# Designing a minibinder against a CBS domain-containing protein

The target is a CBS domain-containing protein from Nitrospirota.

Target sequence: MVLVSSCMQKDLAWIGPNLPVSTAASIMRCRGVGSLVVMQDGRMIGIVTERDIVHKVIALHRIPEWTRVAAIMSRSVVSIASSRSLYEAADLMSRARIRHLPVEEADGVVGIFSARDLLRPLAIDDL

Starting binder sequence: QSEKELKAIYKELAKTAVIALPLLEGEAISPRIRIRAVEAVDLAAGKPSAESVRLKKLLREGKISKKEFRKEHKKLVEELEAQ

Computed backbone of the complex, before any changes:
Amino acid sequence: MVLVSSCMQKDLAWIGPNLPVSTAASIMRCRGVGSLVVMQDGRMIGIVTERDIVHKVIALHRIPEWTRVAAIMSRSVVSIASSRSLYEAADLMSRARIRHLPVEEADGVVGIFSARDLLRPLAIDDL
Amino acid sequence: QSEKELKAIYKELAKTAVIALPLLEGEAISPRIRIRAVEAVDLAAGKPSAESVRLKKLLREGKISKKEFRKEHKKLVEELEAQ
């Protein structure tokens, strides 16, 4: 059984809620990630994605430098335990209509699992 | 691992791919990974169909788009699962 922990992004990429969306976009580009956990006072309070930036900022002709992360982030964050299977992650993403899941362990958020990670086991050339 | 456990792993990978392919519609993923996901579904079904081979060839030759391939292949998988 292939687990979420085997395929997740282990370097947690994050941002504060009061930083501009332009900063979020720069972090996403520099880190090569499609989402950031929004952290305040050591706690996850939301998630912001490339899709949020496109749909809630660019498409609405808002100015990224003047738009705060908190204004576009999802506050009702659906997460998954690192010990769950890829199928369970896929099923959850499909039913919740989301493409990014913060991954939790006993000590808090340890990574982000994305829809693109679902097929990561097929990226290995083990011929 | 036992033969039963290996078959369960293949079934899990195929079920994941069935859900993942629609979720990834419009996402930039490696064509190699996408083709392998289709192959995993075919293996779990017990045999690839001639239509699956034809669709893969058409995609490789650029005669159908990725969206058209996903649509037609999803229909094929659903038909095979209904058997």

Every structure here is a computed model, and every binding outcome is a prediction drawn from such models, not a measurement.

## Round 1

Q: The starting design, our running best, receives I to T at position 19 and I to W at positions 29 and 33. Binder I19 rests on target Y87, A90 and D91, I29 grazes target R116 and L119, and I33 meets target L119 and A123. Claim: this variant is a better predicted binder. Agree or disagree?

A: Disagree; it is predicted to bind far worse. No reliable complex emerges. Lost nonpolar contact or crowding by the tryptophans could be responsible.

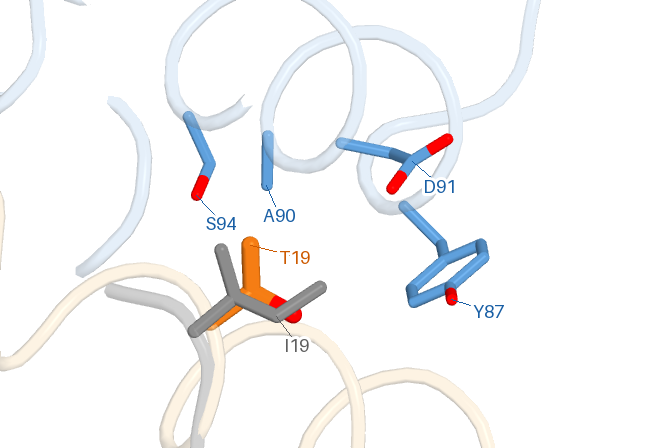
I to T at position 19 beside target Y87, A90 and D91, with the old side chain gray, the new one orange and target residues blue. Each close-up shows one of several predicted models, with close polar atoms joined by dashes; only those that persist from model to model count as bonds in the text.

## Round 2

Q: Binder A20 sits against target L118 and L119, and binder I33 against target L119 and A123. After A to V at position 20 and I to L at position 33, does predicted binding go down?

A: Yes, sharply. The binder's placement becomes uncertain. Both replacements stay nonpolar, which suggests that size or shape matters at one or both sites.

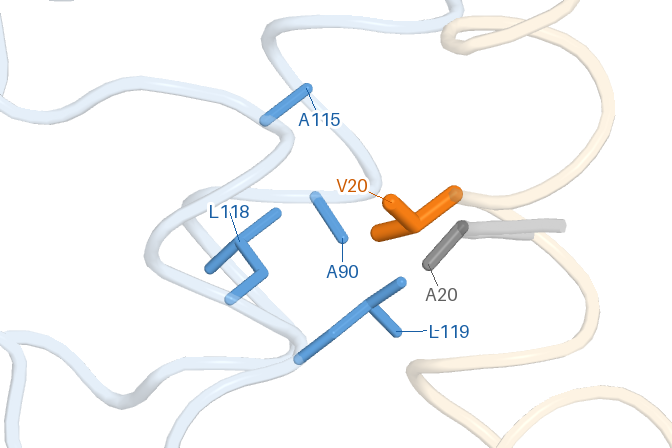
A to V at position 20 near target L118 and L119.

## Round 3

Q: In the binder's first helix, A20 touches target L118 and L119, while L24 covers target A115, R116 and L119. With A to G at position 20 and L to A at position 24, is the variant a stronger predicted binder?

A: No, it is predicted to be much weaker, and its contacts cannot be trusted. Both replacements remove nonpolar surface, and glycine may also loosen the helix.

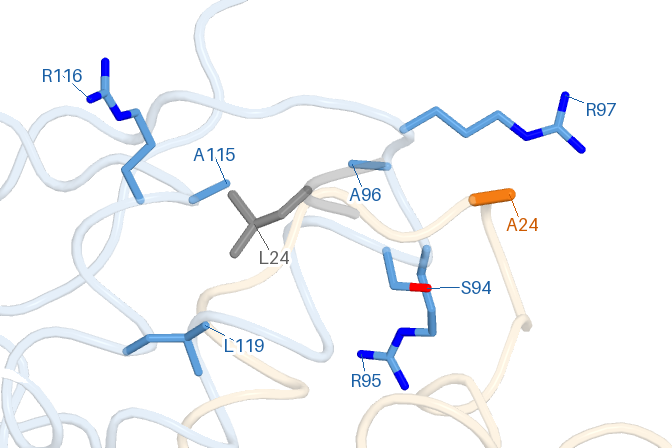
L to A at position 24, overlaid on the earlier pose, near target A115, R116 and L119.

## Round 4

Q: Binder I9 brushes target M1, K15 lies on target Y87, and A20 meets target L118 and L119. Do I to F at position 9, K to F at position 15 and A to N at position 20 sacrifice binding strength?

A: Yes, much predicted strength is sacrificed. The model finds no convincing arrangement. A polar amide facing leucines is a plausible cost, though either phenylalanine could contribute.

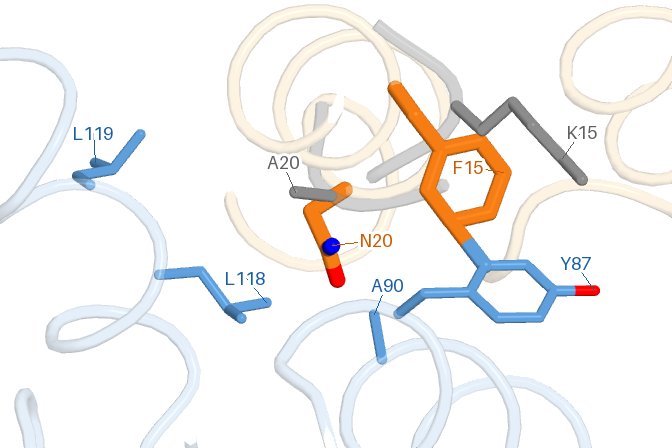
A to N at position 20 and K to F at position 15, with target Y87, L118 and L119.

## Round 5

Q: The replacements are E to D at position 12, I to A at position 29 and I to V at position 33. Binder E12 touches target M1, I29 skims target R116 and L119, and I33 contacts target L119 and A123. Is this a stronger binder than the running best?

A: No, far weaker in the prediction, with no dependable fit. All three side chains shorten, possibly leaving target L119 less covered.

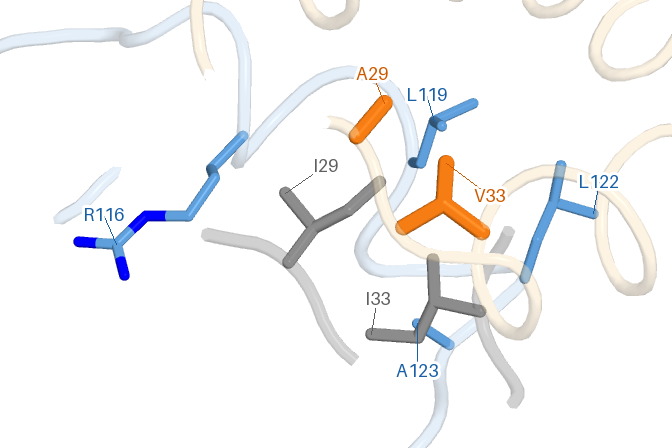
I to V at position 33 and I to A at position 29, near target R116, L119 and A123.

## Round 6

Q: Binder I29, in a loop, only grazes target R116 and L119. Claim: I to V at position 29 makes a better binder than the running best. Agree or disagree?

A: Disagree; it is predicted to bind worse, and its placement is uncertain. Such light contact hardly explains the cost of losing one carbon. Isoleucine may help shape the loop.

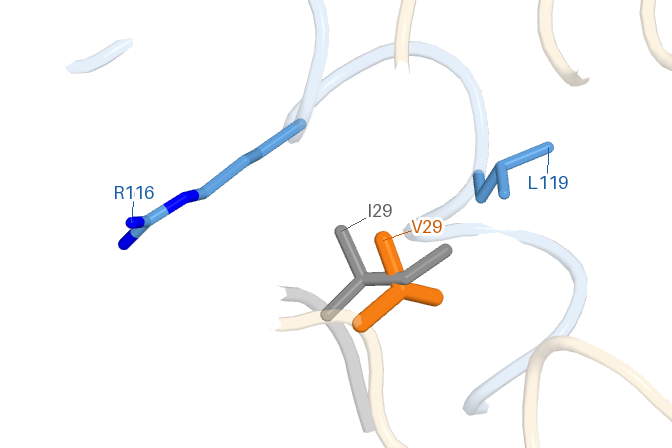
I to V at position 29 beside target R116 and L119.

## Round 7

Q: Binder L6, in the first helix, has no lasting contact with the target. After L to K at position 6, does predicted binding fall?

A: No, it stays about level, and the running best is unchanged. Lysine also makes no lasting contact, which probably explains the tolerance. Elsewhere, binder T16 loses its hydrogen bond to the backbone of target Y87 without evident cost.

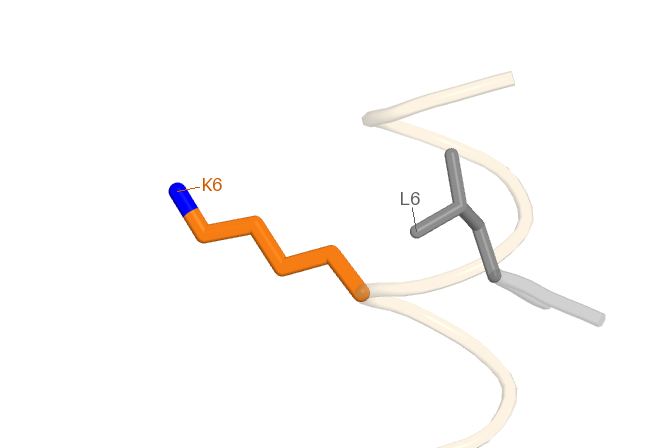
L to K at position 6, with the old binder overlaid on the new pose and no target residue close enough to draw.

## Round 8

Q: Binder I19, in the first helix, presses against target Y87, A90 and D91. Does I to V at position 19 give a stronger binder?

A: No, a weaker one is predicted. The complex is too uncertain to show new contacts. Valine keeps the branching but is shorter, so this patch seems to need isoleucine's full nonpolar reach.

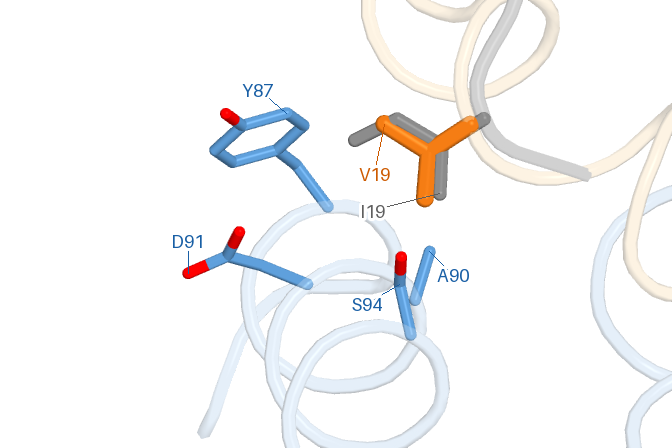
I to V at position 19 facing target Y87, A90 and D91.

## Round 9

Q: Binder I9 grazes target M1, and binder E25 grazes target R99. Binder L23 lies on target M93, and its backbone hydrogen-bonds to target R99. Do I to A at position 9, L to F at position 23 and E to R at position 25 sacrifice binding strength?

A: Yes, predicted strength drops, and no clear pose remains. The ring may fit poorly, or the new arginine may repel target R99.

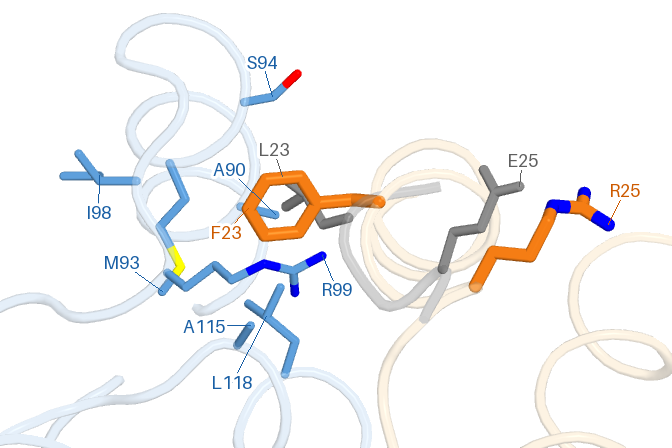
L to F at position 23 and E to R at position 25, near target M93, S94 and R99.

## Round 10

Q: Binder E12, K15 and A37 contact target M1, Y87 and L119, respectively. With E to M at position 12, K to Y at position 15 and A to V at position 37, is the variant a stronger binder than the running best?

A: No, it is computed to be far weaker. Without a trustworthy complex, contacts cannot tell us which replacement is responsible.

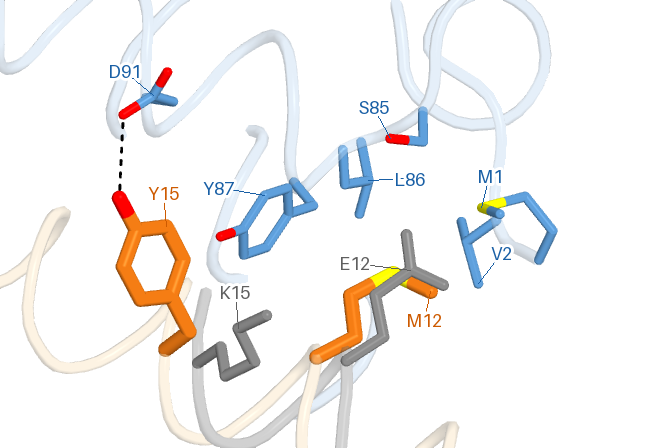
E to M at position 12 and K to Y at position 15, near target M1 and Y87.

## Round 11

Q: Binder E12 rests against target M1. Claim: E to Q at position 12 makes a better binder than the running best. Agree or disagree?

A: Disagree; predicted binding is about equal, so the starting design remains the running best. Binder Q12 still touches target M1. Glutamine is similar in length but neutral, suggesting that this contact does not need a charge.

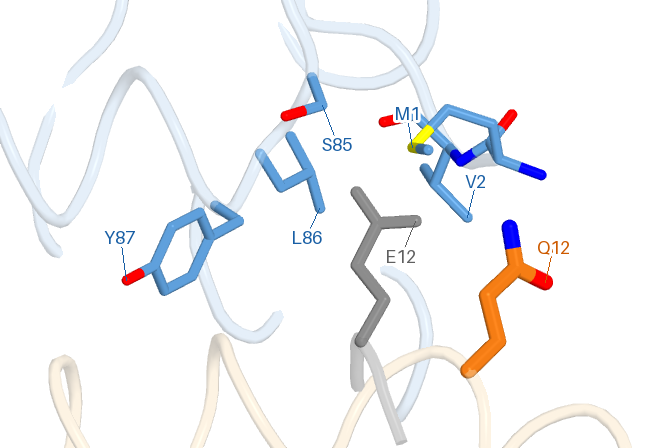
E to Q at position 12 beside target M1 and V2.

## Round 12

Q: Binder R60 and K66, in the third and fourth helices, have no persistent target contacts. After R to E at position 60 and K to Y at position 66, does predicted binding go down?

A: No, it goes up instead, and this becomes the running best. Neither new residue engages the target. Binder E12 gains a hydrogen bond to the backbone of target M1, and binder I29 settles against target R116. Binder T16 loses its hydrogen bond to target Y87, and binder A20 its contact with target L119. The benefit is presumably indirect, perhaps through the binder's charge or fold.

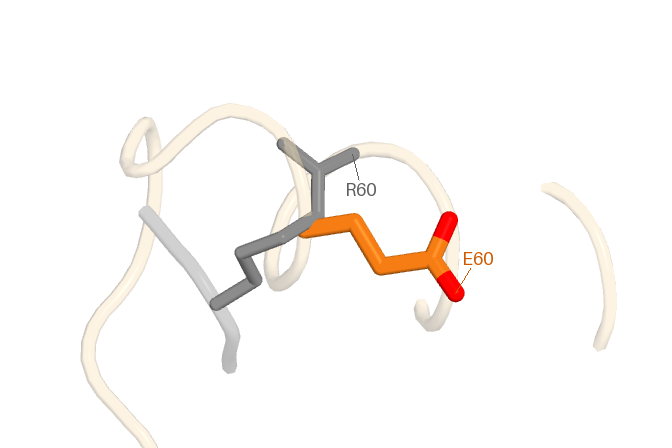
R to E at position 60, with no target residue near enough to show.

## Round 13

Q: The newly adopted binder Y66 makes no sustained contact with the target. Does Y to A at position 66 give a stronger binder?

A: Yes, a far stronger one is predicted, and it becomes the running best. Alanine does not engage the target either. Binder A20 regains target L119, while binder E12 loses its hydrogen bond to target M1, and binder T16 and I19 stop packing against target Y87 and D91, respectively. These shifts do not explain so large a gain. Alanine favors helices and may steady the fold.

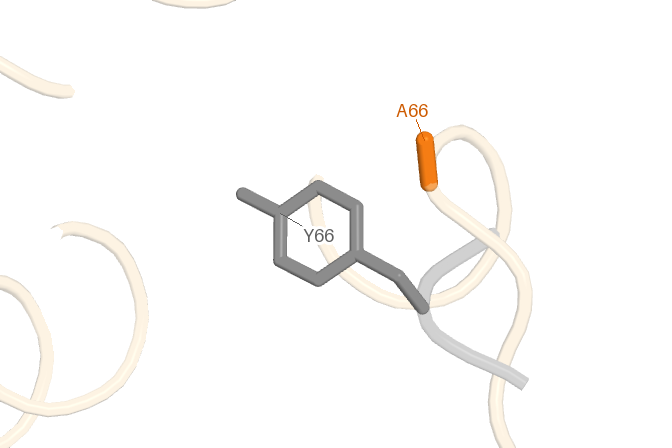
Y to A at position 66, with the old binder overlaid on the new pose and no target residue in range.

## Round 14

Q: Binder A17 lightly touches target L119 and L122, while binder L6 and R34 lack lasting target contacts. Do L to K at position 6, A to L at position 17 and R to Q at position 34 sacrifice binding strength?

A: No, predicted strength improves, and all three enter the running best. Binder L17 packs against target L122; the other two still make no lasting contact. Binder T16, I19 and E27 gain packing on target Y87, D91 and R116, respectively, while binder L13, T16 and A20 lose it on target L122, L118 and L119. Leucine meeting leucine is a plausible reason, but no variant tests it alone.

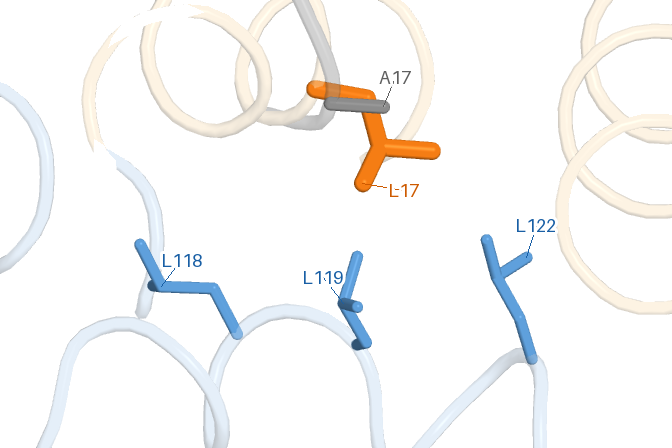
A to L at position 17 near target L118, L119 and L122.

## Round 15

Q: Binder T16 touches target L86 and Y87. Binder R36 lies along target L122 and hydrogen-bonds to the backbones of target L122 and I124. With T to F at position 16 and R to I at position 36, is the variant a stronger binder than the running best?

A: No, it is predicted to be far weaker. Binder F16 adds contact with target L118, but binder I36 only grazes target L122, and binder L13, K15 and L17 lose packing. Isoleucine cannot supply arginine's hydrogen bonds, a likely cost, and the ring may displace its neighbors.

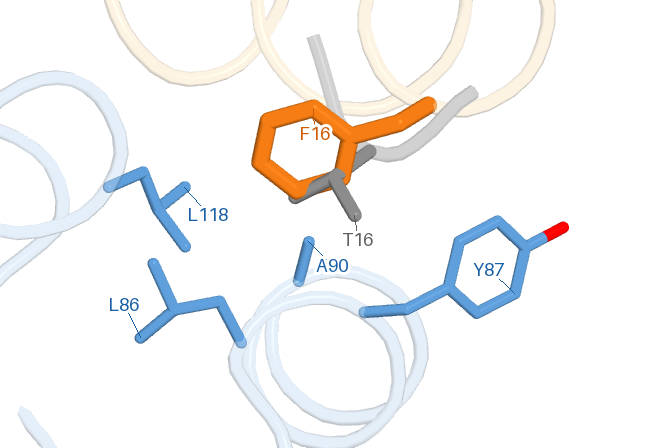
T to F at position 16 among target L86, Y87 and L118.

## Round 16

Q: Binder E12 touches target M1, L23 rests on target M93 and S94, and E27 forms salt bridges with target R99 and R116. Claim: E to S at position 12, L to I at position 23 and E to A at position 27 make a better binder. Agree or disagree?

A: Disagree; modelled binding is worse. Binder I23 keeps leucine's contacts, but binder S12 and A27 disengage. The backbones of binder E25 and A28 also lose hydrogen bonds to target R99 and R116. Releasing these arginines probably contributes, though that effect is not isolated.

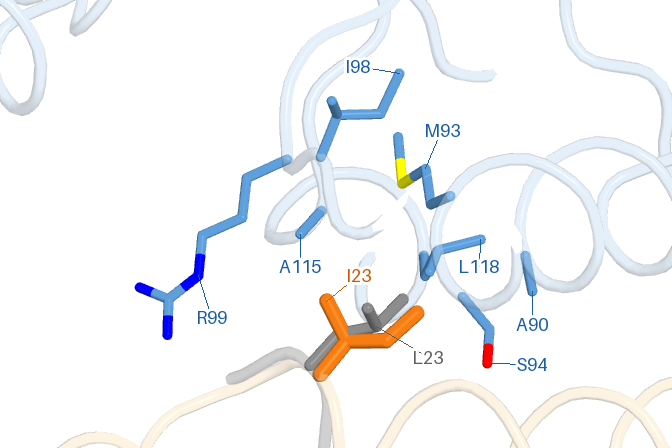
L to I at position 23 near target M93, S94 and R99.

## Round 17

Q: Binder A37, in the second helix, now just brushes target L122. After A to M at position 37, does predicted binding decline?

A: No, it stays about level, and the replacement is not kept. Binder M37 packs against target L122, while the backbone of binder A28 loses its hydrogen bond to target R116. The gain and loss may offset each other.

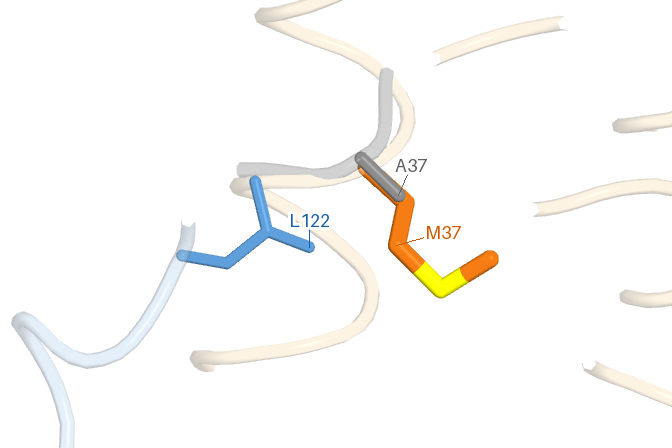
A to M at position 37 beside target L122.

## Round 18

Q: Binder E12 meets target M1, L21 has no lasting target contact, and L23 covers target M93 and S94. With E to Q at position 12, L to I at position 21 and L to A at position 23, is the variant a stronger binder?

A: No, it is expected to be much weaker. Binder Q12 adds a hydrogen bond to the backbone of target V2. Binder A23 keeps its backbone bond to target R99 but loses the packing, and binder E25, A28 and I29 lose contacts too. Since glutamine was tolerated in round 11, shortening position 23 is the likeliest cause, although position 21 may contribute.

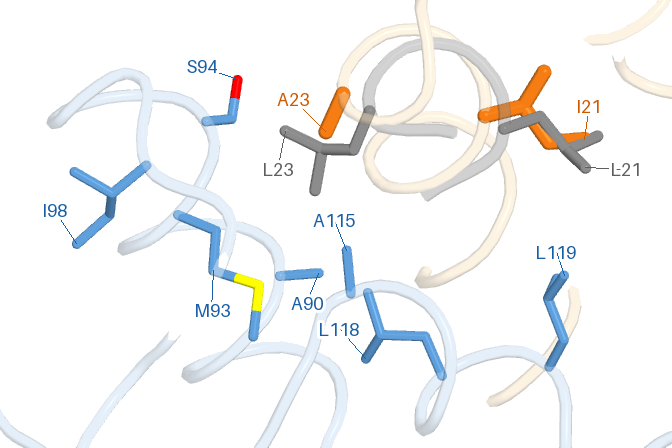
L to A at position 23 and L to I at position 21, with target M93, S94 and L119.

## Round 19

Q: Binder I19 contacts target Y87, A90 and D91, and binder L23 sits on target M93 and S94. Do I to Q at position 19 and L to W at position 23 sacrifice binding strength?

A: Yes, the predicted loss is large, and no credible complex forms in the model. Added polarity at 19, added bulk at 23, or both may spoil the fit against the target helix.

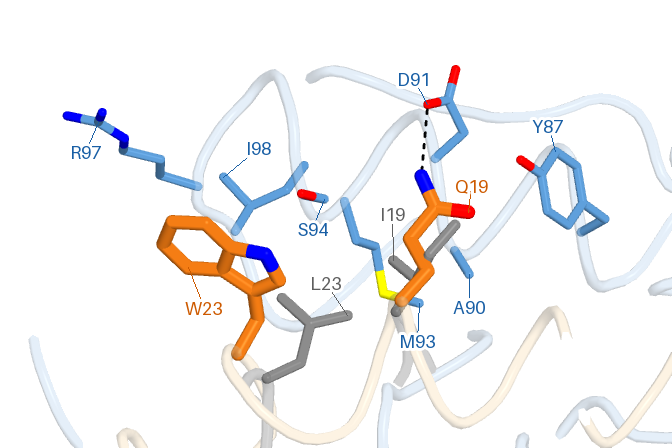
L to W at position 23 and I to Q at position 19, near target Y87, A90 and M93.

## The overall best

The best design comes from round 14 and is predicted to bind far better than the start, with a confidently modelled interface. It carries L to K at position 6, A to L at position 17, R to Q at position 34, R to E at position 60 and K to A at position 66.

Final binder sequence: QSEKEKKAIYKELAKTLVIALPLLEGEAISPRIQIRAVEAVDLAAGKPSAESVRLKKLLEEGKISAKEFRKEHKKLVEELEAQ

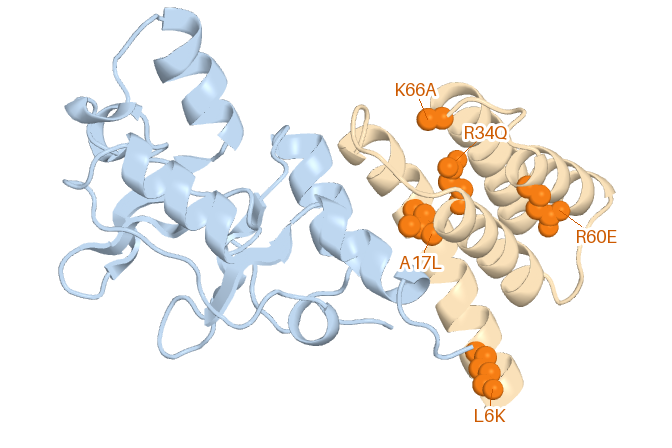
The whole final complex, with the target pale blue, the binder pale orange and side chains that differ from the start as orange spheres.

## What this target wants from a binder

The predictions favor a closely fitted nonpolar face. Binder I19 and L23 cover the target helix from Y87 to S94. Binder L17, a small A20, L24, I29 and I33 meet the target stretch from A115 to L122. The case for isoleucine at 19 and 29 is the most direct, since valine alone at either site weakens predicted binding.

Around that face, they favor an acidic binder E27 for target R99 and R116, and binder R36 for hydrogen bonds to the target backbone, though both lessons come from combined replacements. Binder position 12 accepts glutamate or glutamine, and position 37 alanine or methionine. Away from the interface, alanine at 66 is strongly favored over tyrosine in a design carrying glutamate at 60.

The predictions discourage trimming the central nonpolar side chains, making them polar, or crowding that face with aromatic rings.